# A nanobody against a Bacteroidetes PKD-like domain

The target is a Bacteroidetes PKD-like domain-containing protein from a Bacteroidales bacterium.

Target sequence: MKKTVWLLSIWILLGLNFSCSKADEEPGEKFLFHSLISEKDLIMAGEQTKITADVTGGNPTYTWSADAGRLDPADKPFQVIFSAGECELGIRKVTCKVTSSNQSETKDVLITVYD

Starting nanobody, numbered sequentially along the chain: QVQLQESGGGLVQAGGSLTLSCAVSGLTSNNSIMGWFRQAPGKEREFVAAIIEIIDVTYYTDSVKGRFTISRDNAKNTVFLQMNSLKPEDTAVYYCAAARLSYVTQVGNSGSYEYWGQGTQVTVSS

Modelled complex:
């Protein structure tokens, strides 16, 4: 159900003890992004590695990217599967952006691909 | 039989330079990683640098980036660690290590490496 009162800061008008929307910031929406770790930092072309974002707190959303190679879903939203082929040899960078409400933080991890 | 032998250690003043060498026998370079680890008194062995020649990739621990350079001379089957701007904190026994690439999952994890030299002492005085 949509909030019906976007203009309805009605309690501002009447000198009520009502606080504005700043009082709605929840401490539980903060998070700590402890680490971004790959099971392997060295893989052969055609192999995979699982990357895990270690996050506590908040209601996090995860956005994954890589400078090359392929990212596939893993079993958990805080994990991703990275793989690369012979066209992506060398040092690859996988990035995870964690977002919860007004907070976001980005970490990356390096994975070397050889053939 | 694979053998690694380090040389080039010694005593040097802070700010000075040393080059460590690691002679390699019994291991071909084309499918291997070569690295340097160090162990200071009372501390665990820690990663310093590594090189994967077939893809021309090098690694360094943060405390040595910009000061140390790992390189390889395939004609002599020798790995080098050029150490510049040395600090007393670099004092340690330095070990050469090697592994076949398929055995390594984490480049900085000493447990991934199959072969080890006996070590060479580096002492940096202030």
């Amino acid at each position: 159900m949509k909030k019906t009162v976007w203009l309805l800061s009605i309690w501002i008008l009447l000198g009520l003890n009502f606080s504005c929307s700043k009082a709605d910031e929840e401490p539980g929406e903060k998070f700590l992004f402890h680490s971004l770790i790959s099971e392997k930092d060295l893989i052969m072309a055609g192999e995979q590695t699982k990357i895990t974002a270690d996050v506590t707190g908040g209601n996090p959303t995860y956005t994954w990217s890589a400078d090359a190679g392929r990212l596939d879903p893993a079993d958990k939203p805080f994990q991703v599967i990275f793989s690369a082929g012979e066209c992506e040899l060398g040092i690859r960078k996988v990035t995870c952006k964690v977002t919860s409400s007004n907070q976001s933080e980005t970490k990356d991890v390096l994975i070397t691909v050889y053939d | 039989q694979v053998q690694l032998q380090e040389s080039g250690g010694g005593l040097v003043q802070a700010g000075g330079s040393l080059t460590l060498s690691c002679a390699v026998s019994g291991l071909t370079s084309n499918n291997s990683i070569m690295g340097w680890f160090r162990q200071a008194p009372g501390k665990e062995r820690e990663f310093v640098a590594a090189i994967i020649e077939i893809i021309d990739v090098t690694y360094y621990t943060d405390s040595v980036k910009g000061r140390f350079t790992i390189s390889r001379d395939n004609a002599k089957n020798t790995v080098f660690l050029q150490m510049n701007s040395l600090k007393p904190e670099d004092t340690a026994v330095y070990y050469c290590a090697a592994a076949r690439l398929s055995y390594v999952t984490q480049v900085g994890n000493s447990g991934s490496y199959e072969y080890w030299g006996q070590g060479t002492q580096v002492t940096v005085s202030s």

All structures and binding effects described here are computed, not measured.

## Variant 1: I52T, V57I, Y59F

I52T, V57I and Y59F alter CDR2 of the starting design, the initial reference. Binder Ile52 rests on target Leu42, Val57 on target Ile91 and Thr112, and Tyr59 touches and hydrogen-bonds to that threonine. Under these mutations, the interface is predicted to become much weaker.

No reliable binding pose emerges. Losing the tyrosine hydroxyl or placing a polar group against target Leu42 may contribute, but the effects cannot be separated.

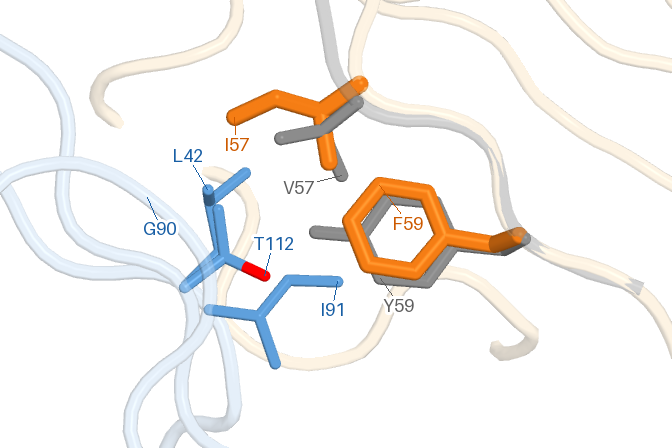
Y59F and V57I are overlaid on the reference pose near target Leu42, Ile91 and Thr112, with old side chains gray, new ones orange and target residues blue. The close-ups each come from a single predicted structure, whose polar contacts are dashed; the text counts only contacts that most of the models share.

## Variant 2: I52L, S102I, V104W

I52L and V104W replace binder residues lying against target Leu42, while S102I replaces a CDR3 serine that grazes target Tyr114. So modified, the nanobody is expected to bind far less readily.

Its placement is uncertain. Tryptophan may be too bulky for the space valine occupies, although either accompanying mutation could also matter.

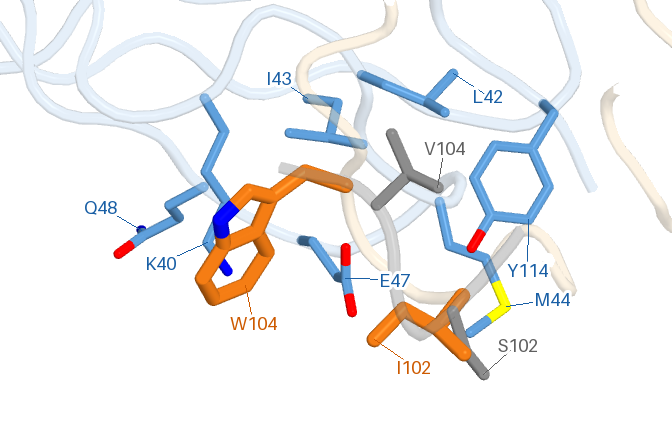
V104W and S102I are overlaid on the reference pose near target Leu42, Met44 and Tyr114.

## Variant 3: I55D, L101V, T105Y, Q106I

I55D and L101V change binder residues touching target Tyr114. In CDR3, T105Y replaces a threonine that contacts target Lys40 and pairs backbones with Asp41. Q106I replaces a glutamine that lies against target Asp41 and hydrogen-bonds to the backbone of Ser38 and Glu39. Relative to the reference, this set is predicted to be highly detrimental to binding.

The new contacts cannot be assigned. Plausible costs include burying a carboxylate against an aromatic ring and losing the glutamine's hydrogen bonds.

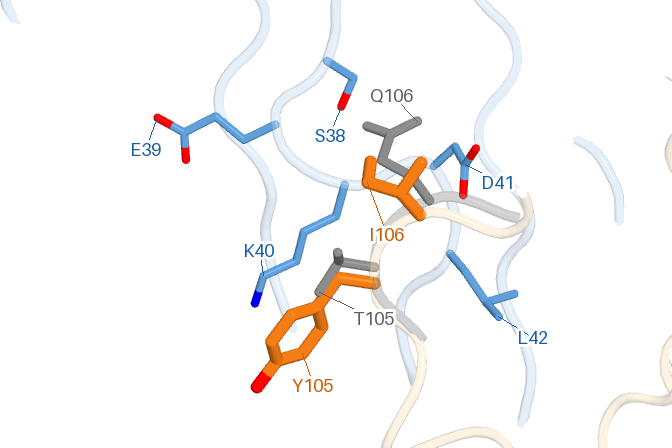
Q106I and T105Y appear beside target Ser38 through Leu42.

## Variant 4: T105G, Q106K

T105G removes the binder side chain touching target Lys40, and Q106K replaces the amide bonded to target Ser38 and Glu39. This variant is modelled as a weaker binder than the reference.

Binder Gly105 forms backbone hydrogen bonds with target Asp41 and now Leu42, but loses the Lys40 contact. Binder Lys106 still bonds to target Ser38, merely touches Glu39 and no longer rests on Asp41. Lost packing and glycine's flexibility may outweigh the added backbone bond.

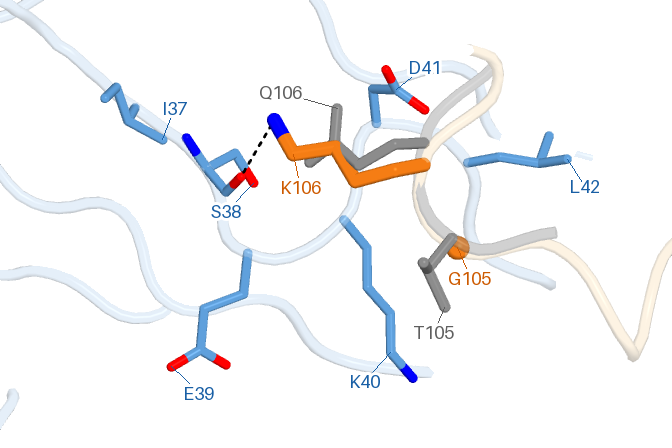
Q106K and T105G appear beside target Ile37 through Leu42.

## Variant 5: I55F, V57P, V107L

I55F changes a contact with target Tyr114, and V57P the contact with target Ile91 and Thr112. V107L enlarges a valine that sits on target Asp41 and Leu42 and hydrogen-bonds to the former through its backbone. The binder bearing these mutations is predicted to fall far short of the reference.

No dependable complex is obtained. Proline may distort CDR2, and the larger side chains may crowd the interface.

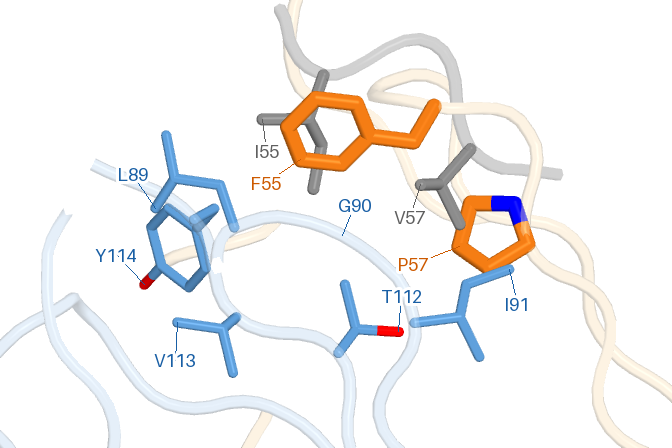
I55F and V57P appear with target Leu89, Ile91, Thr112 and Tyr114.

## Variant 6: Y59R, L101H, S102I, V107T

Y59R replaces the tyrosine bonded to target Thr112, L101H and S102I alter neighbors of target Tyr114, and V107T changes the valine on target Asp41 and Leu42. With these in place, the target is expected to be engaged far less well than by the reference.

The geometry is unresolved. Histidine and threonine bring polar atoms to formerly aliphatic positions, possibly shedding water without finding new hydrogen-bond partners.

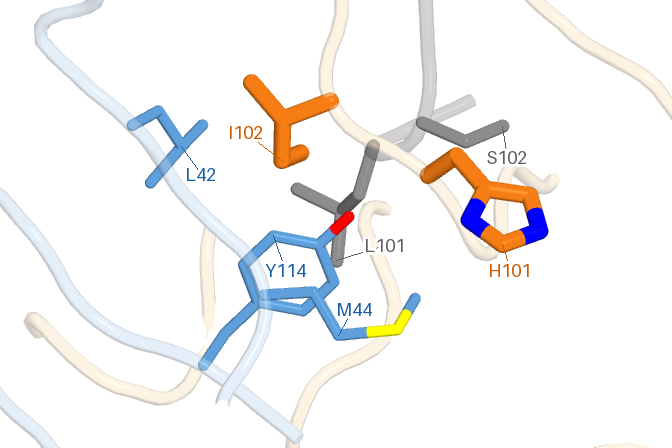
L101H and S102I appear with target Leu42, Met44 and Tyr114.

## Variant 7: T105D, Q106L

T105D puts an acid where threonine touches target Lys40, and Q106L removes the amide bonded to target Ser38 and Glu39. Under this pair, the computed interface becomes much weaker.

There is no trustworthy pose to inspect. Although target Lys40 could attract an aspartate, it is flanked by Glu39 and Asp41, so repulsion may dominate.

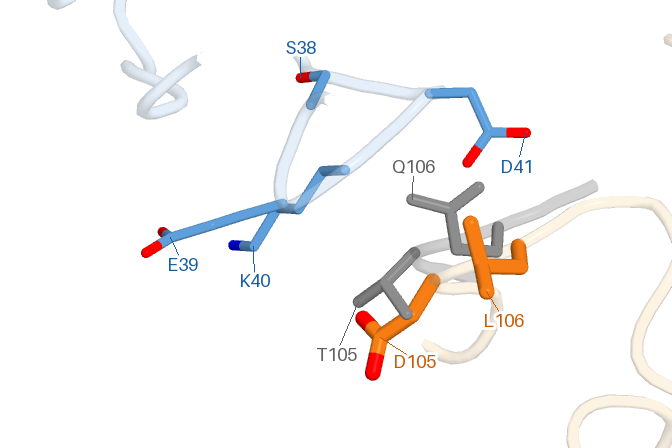
T105D and Q106L appear beside target Ser38 through Asp41.

## Variant 8: I55S, Y59H, Q106H

I55S shrinks a side chain on target Tyr114, while Y59H and Q106H replace the hydrogen-bond partners of target Thr112 and of Ser38 and Glu39, respectively. Carrying these mutations, the nanobody is predicted to bind much less readily.

It finds no well-defined position. Serine offers little of isoleucine's nonpolar surface, a plausible cost that cannot be distinguished from the effects of the histidines.

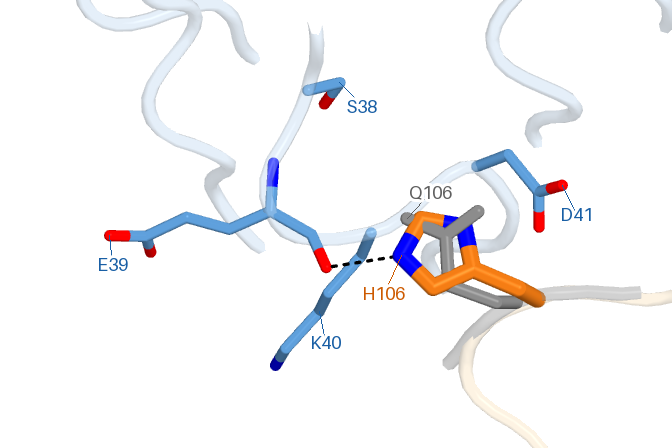
Q106H appears beside target Ser38 through Asp41.

## Variant 9: L101H, V104Q

L101H and V104Q replace aliphatic CDR3 residues touching target Tyr114 and Leu42, respectively. Relative to the reference, the pair is expected to harm binding severely.

The contacts remain undetermined. Both mutations add polarity, which suggests that this part of the target prefers nonpolar partners.

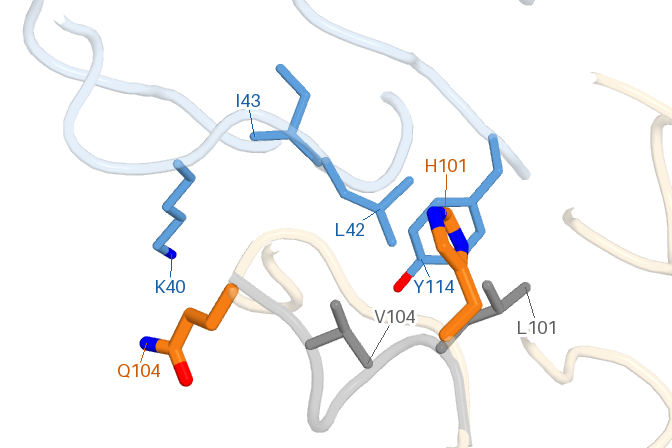
L101H and V104Q are overlaid on the reference pose near target Lys40, Leu42 and Tyr114.

## Variant 10: T105Q, Q106L

T105Q lengthens the side chain on target Lys40, and Q106L replaces the glutamine spanning target Ser38, Glu39 and Asp41. This variant is predicted to be a stronger binder than the reference and takes its place.

Binder Gln105 keeps the contact with target Lys40 and extends backbone pairing from Asp41 to Leu42. Binder Leu106 exchanges hydrogen bonds for packing along target Glu39, Lys40 and Asp41, whose side chains offer methylene groups despite their charges. Unlike variant 4, this design adds backbone bonding without sacrificing packing, which may explain the gain.

Variant 7 differs only in having aspartate at binder position 105. Glutamine is therefore strongly preferred to aspartate in this setting, plausibly because it is neutral and longer.

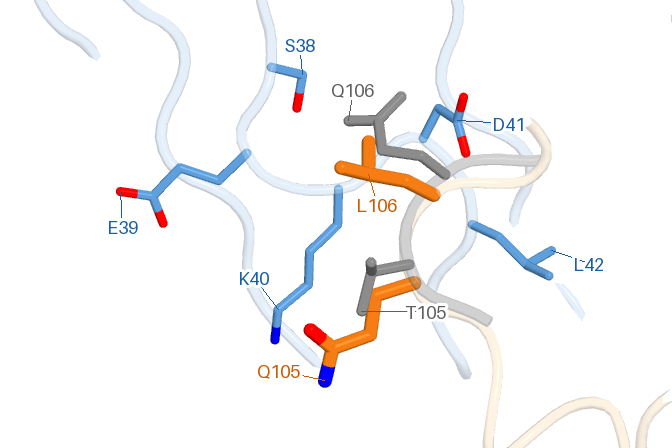
Q106L and T105Q appear beside target Ser38 through Leu42.

## Variant 11: Y59L, Y103E, Q105T, L106Q

Y59L removes the tyrosine bonded to target Thr112, and Y103E changes a CDR3 residue with no persistent target contact. Q105T and L106Q restore the starting residues along target Glu39 through Leu42. The binder bearing these mutations is predicted to outperform the reference and replaces it.

Binder Leu59 now meets target Ile91, while binder Glu103 still has no steady partner. The restored residues resume their original contacts, and binder Ile52 loses touch with target Leu42. Only Y59L and Y103E distinguish this design from the start, so its advantage lies in one or both. Leucine against isoleucine is a plausible nonpolar gain; the contacts explain no role for the glutamate.

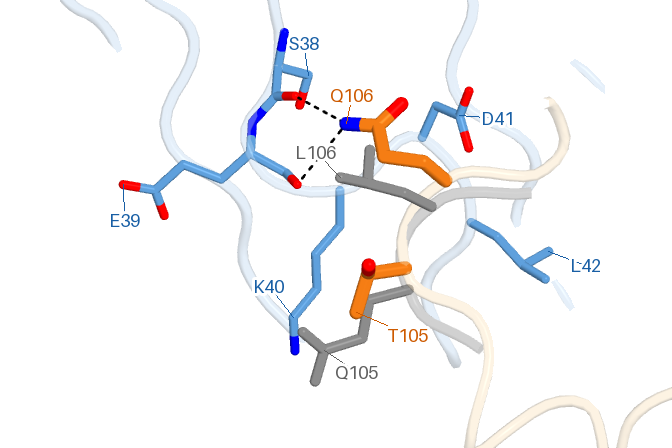
L106Q and Q105T appear beside target Ser38 through Leu42.

## Variant 12: L101I, T105Q, Q106L

L101I moves the branch point of a side chain touching target Tyr114. T105Q and Q106L again replace the residues lying along target Ser38 through Asp41. With these in place, the target is predicted to be engaged better, and this variant becomes the reference, retaining Y59L and Y103E.

Binder Ile101 bridges target Leu42 and Tyr114, and binder Ile52 regains its contact with that leucine. Binder Gln105 again pairs with the backbone of target Asp41 and Leu42, while Leu106 rests on target Lys40 and Asp41. Fuller burial of target Leu42 may help, but L101I is not tested apart from a pair that is already favorable in variant 10.

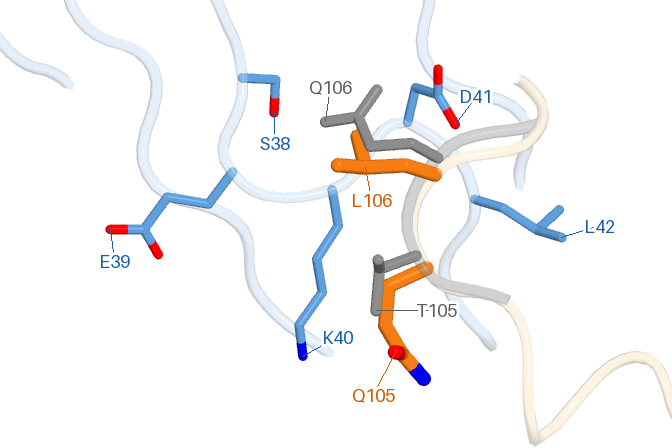
Q106L and T105Q are shown with target Ser38 through Leu42.

## Variant 13: I33L, L106D

I33L alters a CDR1 residue that only brushes target Leu42, and L106D replaces the leucine on target Lys40 and Asp41. Under these mutations, the interface is expected to weaken greatly.

No convincing pose results. As in variant 7, an aspartate may be repelled by the target's acidic loop, although a cost from I33L cannot be excluded.

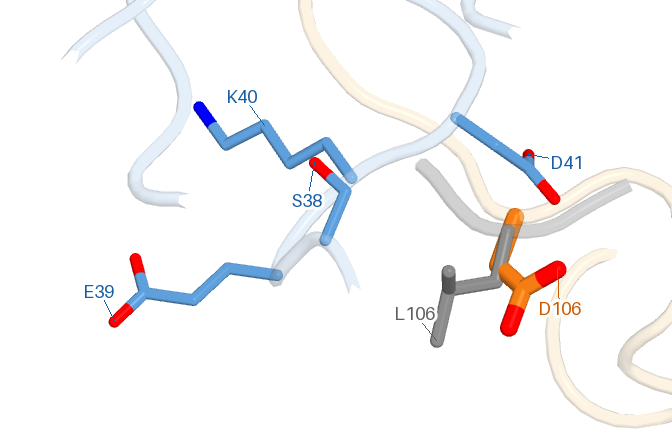
L106D is overlaid on the reference pose beside target Ser38 through Asp41.

## Variant 14: I55L, I101N

I55L reshapes a side chain that in this reference touches target Leu89 and Tyr114. I101N replaces the bridge between target Leu42 and Tyr114. Thus altered, the nanobody is predicted to bind far less readily.

The bound arrangement is unclear. Asparagine probably suits the nonpolar patch poorly, consistent with the variants carrying histidine at binder position 101, but I55L may share the cost.

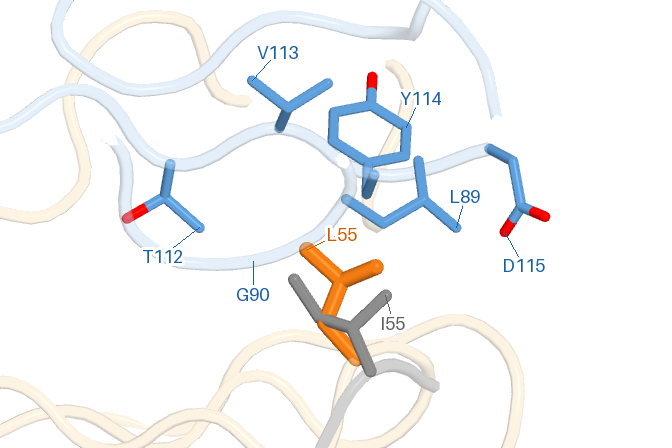
I55L is overlaid on the reference pose near target Leu89, Tyr114 and Asp115.

## Variant 15: I55L, V57T

I55L again changes the contact with target Leu89 and Tyr114, while V57T swaps a methyl for a hydroxyl beside target Ile91. Relative to the reference, the pair is computed to be strongly detrimental to binding.

Binder Leu55 keeps target Tyr114 but loses Leu89, and binder Thr57 stays on target Ile91. Binder Ile52 shifts from target Leu42 to Thr112. These conservative mutations may loosen the nonpolar fit of CDR2 while partly burying a hydroxyl.

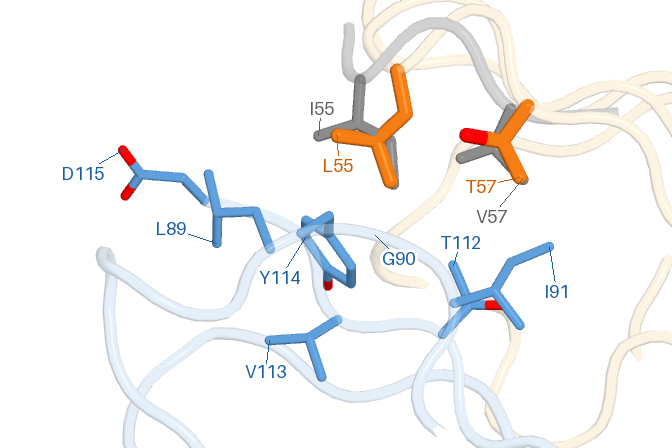
I55L and V57T appear with target Leu89, Ile91, Thr112 and Tyr114.

## The final design

The best design is variant 12, which carries Y59L, L101I, Y103E, T105Q and Q106L. It is predicted to bind far better than the starting nanobody, and its interface is modelled with confidence.

Final sequence: QVQLQESGGGLVQAGGSLTLSCAVSGLTSNNSIMGWFRQAPGKEREFVAAIIEIIDVTLYTDSVKGRFTISRDNAKNTVFLQMNSLKPEDTAVYYCAAARISEVQLVGNSGSYEYWGQGTQVTVSS

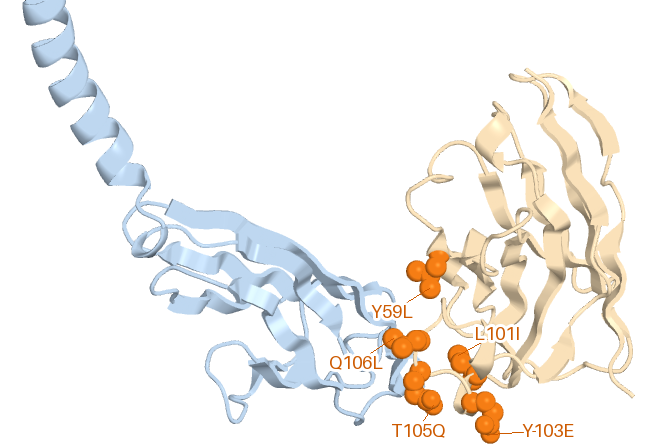
The final complex shows the target in pale blue and the binder in pale orange, with side chains that differ from the start as orange spheres.

## What this target wants from a binder

The predictions favor aliphatic side chains over the target's nonpolar surface. Binder Ile52, Ile101, Val104 and Val107 gather around target Leu42. Binder Ile54, Ile55 and Ile101 cover target Tyr114, with Ile55 also reaching target Leu89, and binder Val57 and Leu59 meet target Ile91.

Along target Lys40, Asp41 and Leu42, they favor backbone hydrogen bonds supported by neutral side chains that pack well. Binder Gln105 and Val107 supply the bonds, and Leu106 adds packing between them.

They disfavor designs with aspartate at binder position 105 or 106, glycine and lysine together at those positions, or polar residues at 52, 55, 57, 101, 104 or 107. Aromatic bulk at 55 or 104, proline at 57 and even leucine at 55 also occur only in designs predicted to bind much more weakly. Because these mutations come in combinations, the cautions describe patterns more firmly than the cost of any single residue.